# Design review of an antibody Fv against a Microbispora Fur family regulator

The target is a Fur family transcriptional regulator from Microbispora, or possibly one domain of it. The binding site combines helical surface with the N-terminus and neighbouring loops.

Target sequence: MAGEAGTRMREAGLRVTRPRVAVIGALEAMRGHHTADEVHAHLARNDVALPRTSVYNSLTALADAGLVMRADVGRGAIVYEVAETWHHHFVCGRCGGVSDVACLAGARPCLTPGEDVGAVDEAQVVFRGTCRRCLDADGGGDTAHEH

Starting Fv: VH: QVQLQESGPGLVAPSQSLSITCTVSGFPFTDYSINWVRQPPGKGLEWLGMISYSGSTYYNSALKSRLSISKDNSKSQVFLKMNSLHTDDTARYYCARSEGGSMDYWGQGTTVTVSS VL: DIVLTQSPASLSASVGETVTITCRASGNVHNNLAWYQQKQGKSPQLLVYYADLLEDGVPSRFSGSGSGTQYSLKINSLQPDDFGSYYCQHYNGGHTFGGGTKLEIK

The two are predicted to dock like this:
Amino acid sequence: MAGEAGTRMREAGLRVTRPRVAVIGALEAMRGHHTADEVHAHLARNDVALPRTSVYNSLTALADAGLVMRADVGRGAIVYEVAETWHHHFVCGRCGGVSDVACLAGARPCLTPGEDVGAVDEAQVVFRGTCRRCLDADGGGDTAHEH
Amino acid sequence: QVQLQESGPGLVAPSQSLSITCTVSGFPFTDYSINWVRQPPGKGLEWLGMISYSGSTYYNSALKSRLSISKDNSKSQVFLKMNSLHTDDTARYYCARSEGGSMDYWGQGTTVTVSS
Amino acid sequence: DIVLTQSPASLSASVGETVTITCRASGNVHNNLAWYQQKQGKSPQLLVYYADLLEDGVPSRFSGSGSGTQYSLKINSLQPDDFGSYYCQHYNGGHTFGGGTKLEIK
């Protein structure tokens, strides 16, 4: 059958195009959270030369169709990922690392506004702080454990 | 009507240089990469290199020292130059466009014979 | 550099049969693999890209599959127009063609 990406695009009402396939394939290969510039650089390193605008437009179309998640993580940084489950993000203020945080409510929107603002399609939460790795580096190894 | 057309010298002597022009039309030339591929008589396809939409060049590592690819955006032309020809460079030379890595439209190819 | 090994090198089959051509990569190409058909005396034509996506206008009896280092092109219910040569090609950190498979009418 057509690739999983192609089938998902058609089911979402997107035309299957080479830039869209290349971009979602890049995100699947890179894993994790990436900016449009990082996706563009990855494709170029693999001899897949797409204009930056083609990469950006493809990411936008894929995100608008729900095939990738788009998150604004601050400092003008928009990151994209192929997400198997909907989730929130944590951004480390020290190292800049971005990680997934499960939505404990289990449905999106995971949070509901306290007042009737209209029909809510999505809510995103960004947690900001210091990640475990950076805390461990400051704390000299989390105190002496046996191993 | 996407079209690519190769134009080359036909017959070239060993040790000389080969120059082939690919003229393209029917698509936004600045949105695609142009690849060069050759096929010796009775043999398979060999990728030579490409020039991207932005002008960056990429080459087959085994042939890199002998190849140069350039383009003229105003004329929608891509140029292949190969130096120090051997009789083994006898082949049909194709240009082909790509977007996202695969080559969807090919020229008809031009035959270059390297012979004394 | 990644080397692609196609098998078989040649294949004879009758109209109406189903055939499968394989392409093995020496390293992971992450589905960045295309299949081309070349009829005698003609330029190659793209059949499949990204391992299993059909190019527009290619009949649905063609299908690609595989991942990682192992890929296949399957042709169901062979037609007279399907005879010719077939090439795989990767575009994952370089570009290389397989050695080709000649499909001949039995």

HC and LC denote the binder's heavy and light chains, each numbered sequentially; residues without a prefix belong to the target. Each trial was compared with the parent, the best design up to that point. All structures and binding effects here were computed, and would need experiments to confirm them.

## Around Arg18 and the N-terminus

Trial 1 made LC Tyr49→Gly, at a framework position whose ring lay against Arg18. The result was a large predicted loss, with no reliable pose. Glycine probably left the arginine without the broad surface an aromatic ring provides.

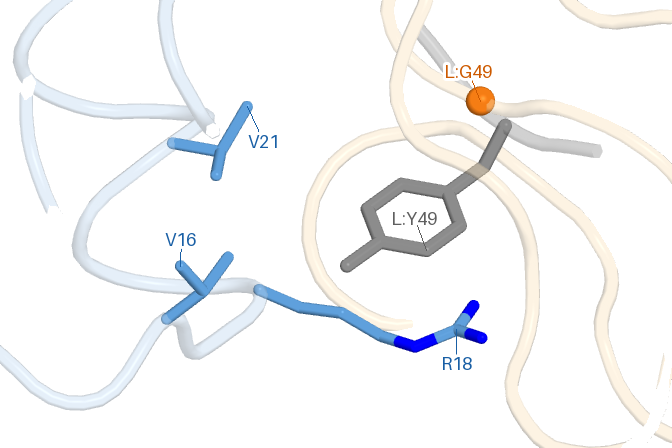
LC Tyr49→Gly beside Val16, Arg18 and Val21, with the old side chain gray, the new one orange and target residues blue. Here and below, any dashes link polar atoms that lie close in one sampled model; some don't hold up in repeat predictions, and the text doesn't count them.

Trial 2 paired HC Glu99→Asp in CDR-H3 with LC Asp52→Glu in CDR-L2. The glutamate had rested on Pro19, while the aspartate touched Ala2 and hydrogen-bonded to the Gly3 backbone. Predicted binding was sharply reduced, and the complex could not be modelled confidently. Both charges were preserved, so side-chain length may have mattered at either position.

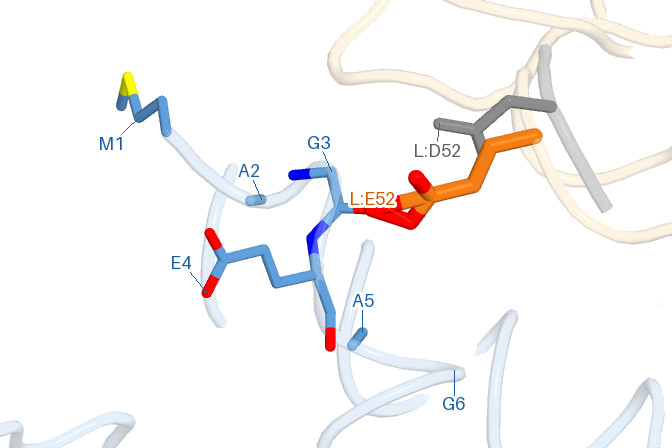
LC Asp52→Glu beside Met1 through Gly6.

Trial 3 introduced HC Gly101→Gln where CDR-H3 grazed Val48. This was predicted to impair binding severely and gave no dependable pose. The loop may need glycine's small size or backbone freedom.

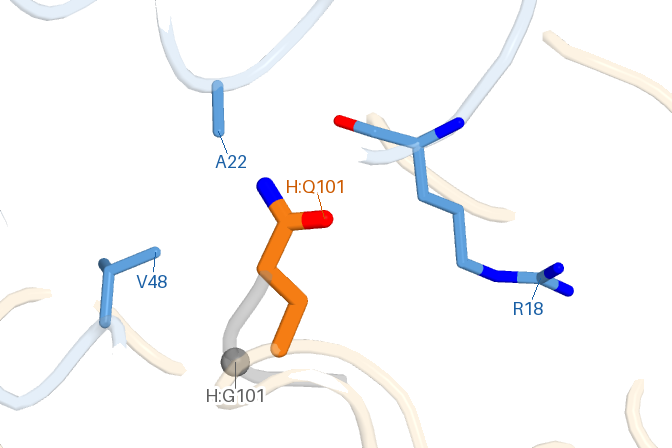
HC Gly101→Gln near Arg18, Ala22 and Val48.

Trial 4 combined HC Gly101→Thr, beside Val48, with LC Tyr49→Lys, against Arg18. The variant was expected to be a much weaker binder, its placement uncertain. Threonine could have crowded the loop, or lysine could have repelled the arginine.

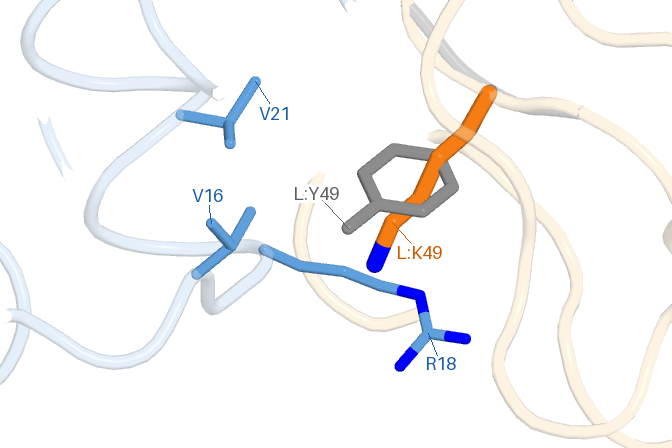
LC Tyr49→Lys near Val16, Arg18 and Val21, overlaid on the parent's pose.

## Along Asn46 to Pro51

Trial 5 made LC Tyr91→Trp in CDR-L3, where tyrosine brushed Asn46 and Val48. A large predicted loss followed, without a trustworthy pose. Those slight contacts did not explain it, though the larger ring may have fitted poorly.

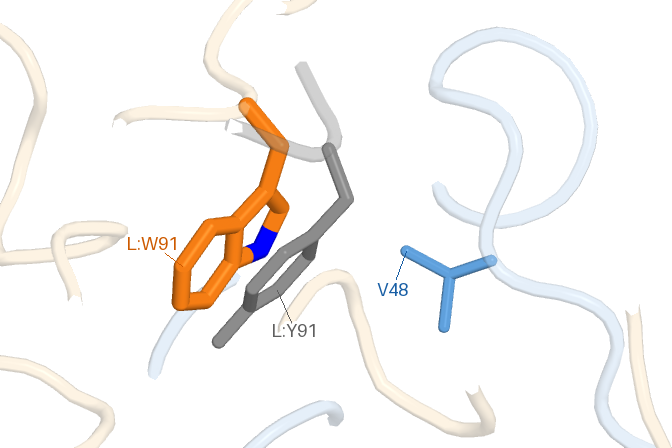
LC Tyr91→Trp beside Val48.

Trial 6 replaced the same lightly contacting ring through LC Tyr91→Lys. Predicted binding again fell steeply, and no pose was convincing. With both a larger ring and a flexible cation disfavored, tyrosine's particular shape seemed to matter.

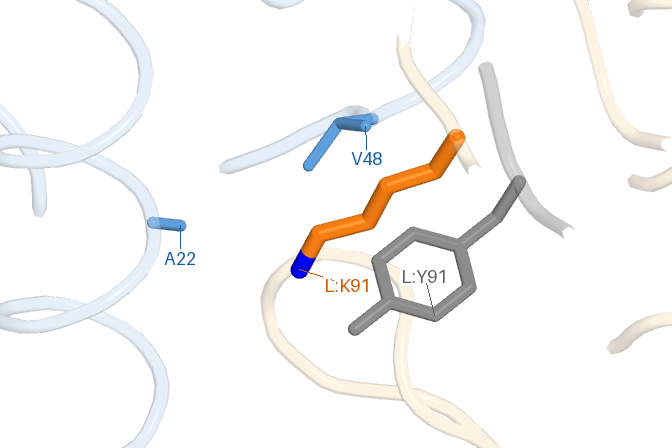
LC Tyr91→Lys near Ala22 and Val48.

Trial 7 joined HC Tyr53→Phe in CDR-H2 with LC Leu53→Phe in CDR-L2. The tyrosine had covered Ala49, Leu50 and Pro51 and hydrogen-bonded to His40 and the Leu50 backbone; the leucine touched Val21. The pair was predicted to weaken binding greatly, leaving the pose unresolved. Crowding at Val21 or loss of the hydroxyl could have contributed, but the substitutions were not separated.

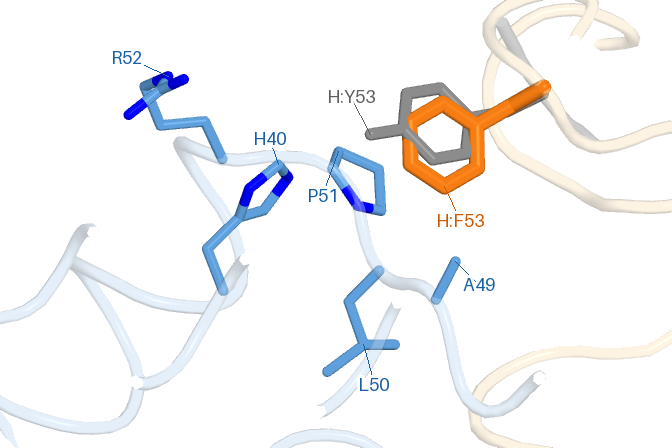
HC Tyr53→Phe near His40 and Ala49 through Arg52.

## CDR-H3 and the neighbouring loops

Trial 8 made HC Gly100→Ala, at a residue only skimming Ala22, Val48 and Leu50. Predicted binding was improved. Alanine nestled against Arg18 and Leu50, suggesting that its methyl group filled a small gap, although HC Tyr53 lost its hydrogen bond to His40. This variant became the parent.

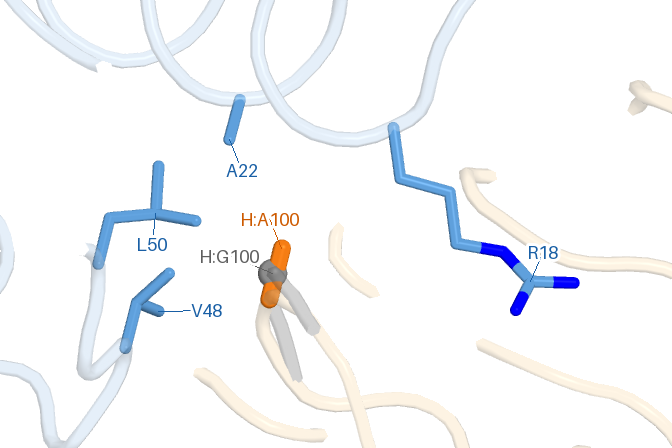
HC Gly100→Ala among Arg18, Ala22, Val48 and Leu50.

Trial 9 tested HC Tyr53→Ile, replacing the ring that still covered Ala49 to Pro51 and hydrogen-bonded to the Leu50 backbone. Predicted binding was essentially unchanged, and the parent was retained. Isoleucine covered the same residues without that bond, so nonpolar contact seemed sufficient here. HC Asp31 reached Pro51, while HC Ala100 lost its packing and LC Gly93 its backbone bond to Asn46.

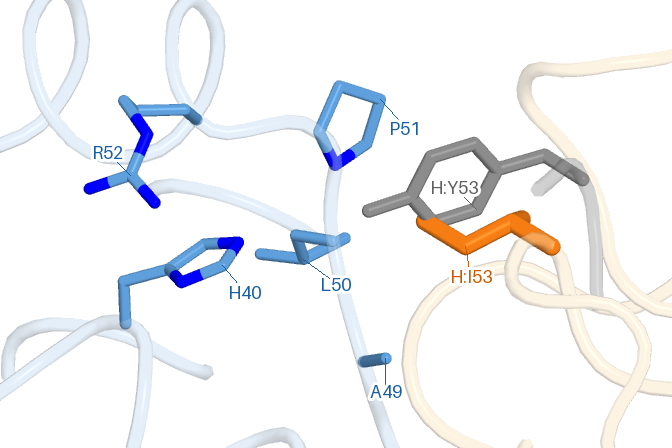
HC Tyr53→Ile near His40 and Ala49 through Arg52.

Trial 10 repeated HC Tyr53→Ile at that patch and added HC Ser102→Thr, where serine had glanced off Arg18. Together they gave a predicted gain, and both were carried forward. Threonine's contact remained slight, but HC Glu99 formed a salt bridge with Arg18, despite the like-charged HC Arg97 also coming close. HC Asp31 again met Pro51, while HC Ala100 lost Leu50, and LC Gly93 and Gly94 lost their bonds to Asn46 and Asp47. Since isoleucine alone had been neutral, threonine probably supplied the benefit in this background, perhaps by adjusting CDR-H3.

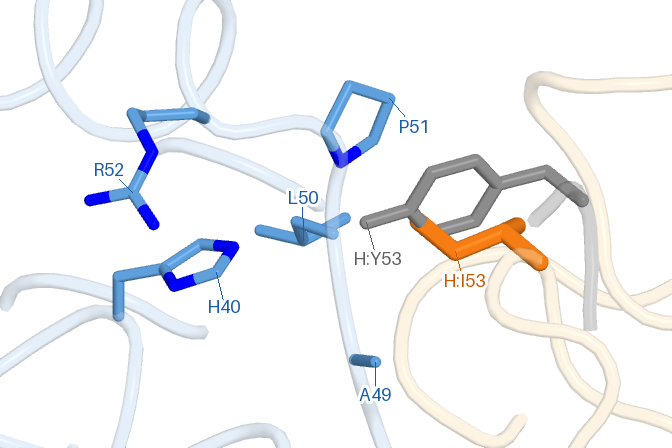
HC Tyr53→Ile, as modelled in trial 10, near His40 and Ala49 through Arg52.

Trial 11 combined HC Glu99→Asp with HC Ala100→Met. The glutamate had bridged to Arg18 and touched Pro19, and the alanine sat against Arg18. This design was expected to be a far weaker binder and had no credible pose. Aspartate may have fallen short, as possibly in trial 2, or methionine may have overfilled the gap.

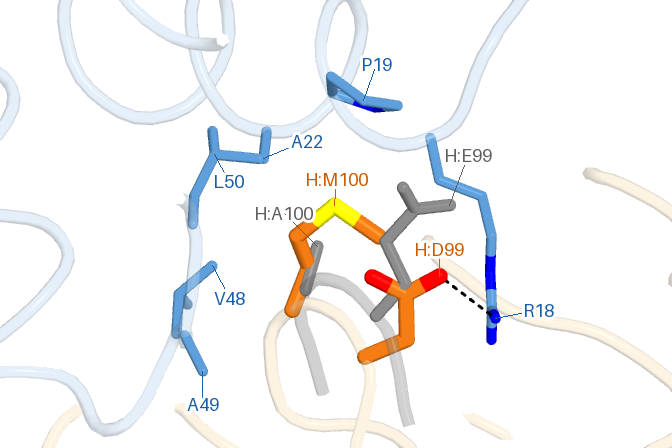
HC Glu99→Asp and HC Ala100→Met near Arg18, Pro19, Ala22 and Val48 through Leu50.

## Asp47, Pro51 and Val48

Trial 12 made HC Tyr58→Val in CDR-H2 and LC His95→Tyr in CDR-L3. The old tyrosine had leaned on Asp47, which the histidine scarcely reached. The pair was predicted to strengthen binding and entered the parent. Valine kept only marginal contact, whereas LC Tyr95 hydrogen-bonded to the Asp47 backbone. That bond was a plausible reason, though neither substitution was tested alone.

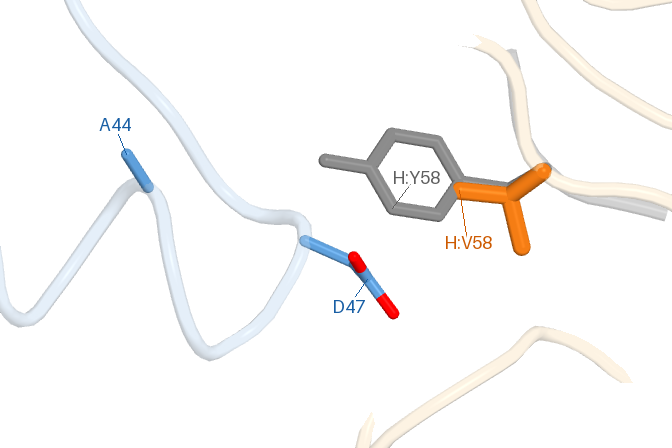
HC Tyr58→Val near Ala44 and Asp47.

Trial 13 paired HC Asp31→Tyr, at the CDR-H1 contact with Pro51, with HC Ala100→Asp, against Arg18. Predicted binding was greatly reduced, and the Fv could not be placed with confidence. Despite the nearby arginine, a carboxylate may have been costly to bury beside Val48 and Leu50; the added ring could also have been responsible.

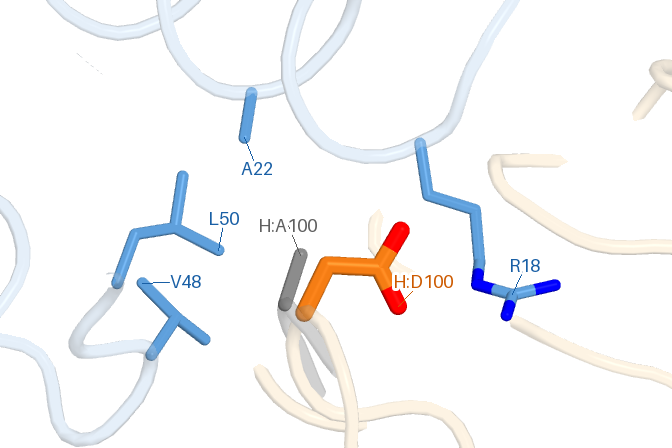
HC Ala100→Asp among Arg18, Ala22, Val48 and Leu50, overlaid on the parent's pose.

Trial 14 revisited LC Tyr91→Trp, with tyrosine now just brushing Val48. It produced a predicted loss, so tyrosine stayed. Tryptophan pressed against Val48, HC Glu99 and Thr102 gained packing on Arg18, and LC Tyr50 reached Ala2. However, LC Asn31 and Asp52 lost their contacts with Ala2, and LC Asp56 its salt bridge to Arg15. The larger ring may have shifted the light chain at the expense of those contacts.

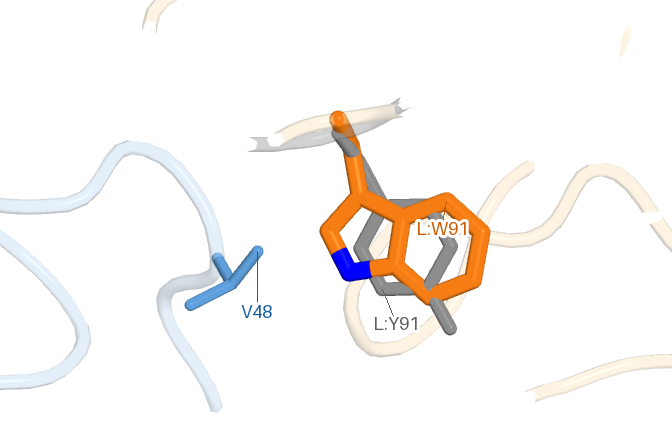
LC Tyr91→Trp, as modelled in trial 14, beside Val48.

## What the target wants from a binder

The best design came from trial 12 and carried HC Tyr53→Ile, Tyr58→Val, Gly100→Ala and Ser102→Thr, plus LC His95→Tyr. It had a confidently modelled interface and was expected to be a much stronger binder than the starting Fv.

Final Fv: VH: QVQLQESGPGLVAPSQSLSITCTVSGFPFTDYSINWVRQPPGKGLEWLGMISISGSTVYNSALKSRLSISKDNSKSQVFLKMNSLHTDDTARYYCARSEAGTMDYWGQGTTVTVSS VL: DIVLTQSPASLSASVGETVTITCRASGNVHNNLAWYQQKQGKSPQLLVYYADLLEDGVPSRFSGSGSGTQYSLKINSLQPDDFGSYYCQHYNGGYTFGGGTKLEIK

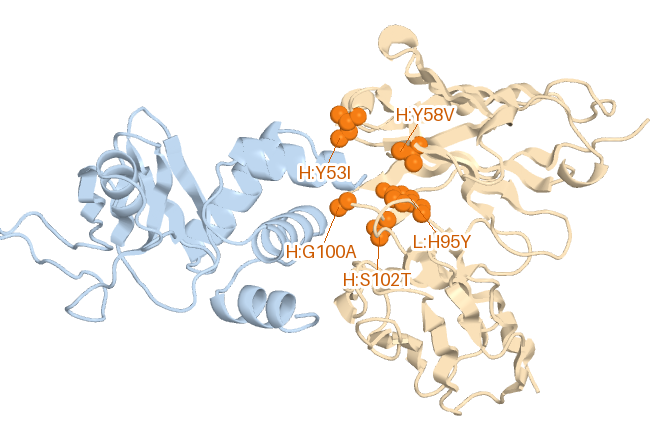
The final complex, with the target pale blue, the binder pale orange and side chains differing from the start as orange spheres.

The predictions favored surrounding Arg18 with acidic groups at HC Glu99, HC Asp104 and LC Glu55, backed by the ring of LC Tyr49, a small HC Ala100 and a neighbouring HC Thr102. Nonpolar surfaces suited the patches on either side: LC Tyr49, Tyr50 and Leu53 at Val21, and HC Ile53 across Ala49 to Pro51. Asp47 took packing from HC Met50 and hydrogen bonds from LC Gly94 and Tyr95, while LC Asp52 held the N-terminus and LC Asp56 paired with Arg15.

The models argued against removing the LC Tyr49 ring, enlarging HC Gly101, or putting tryptophan or lysine at LC position 91. Shortening HC Glu99 and placing bulk or charge at HC position 100 also looked unfavorable, though these were tested only alongside other substitutions.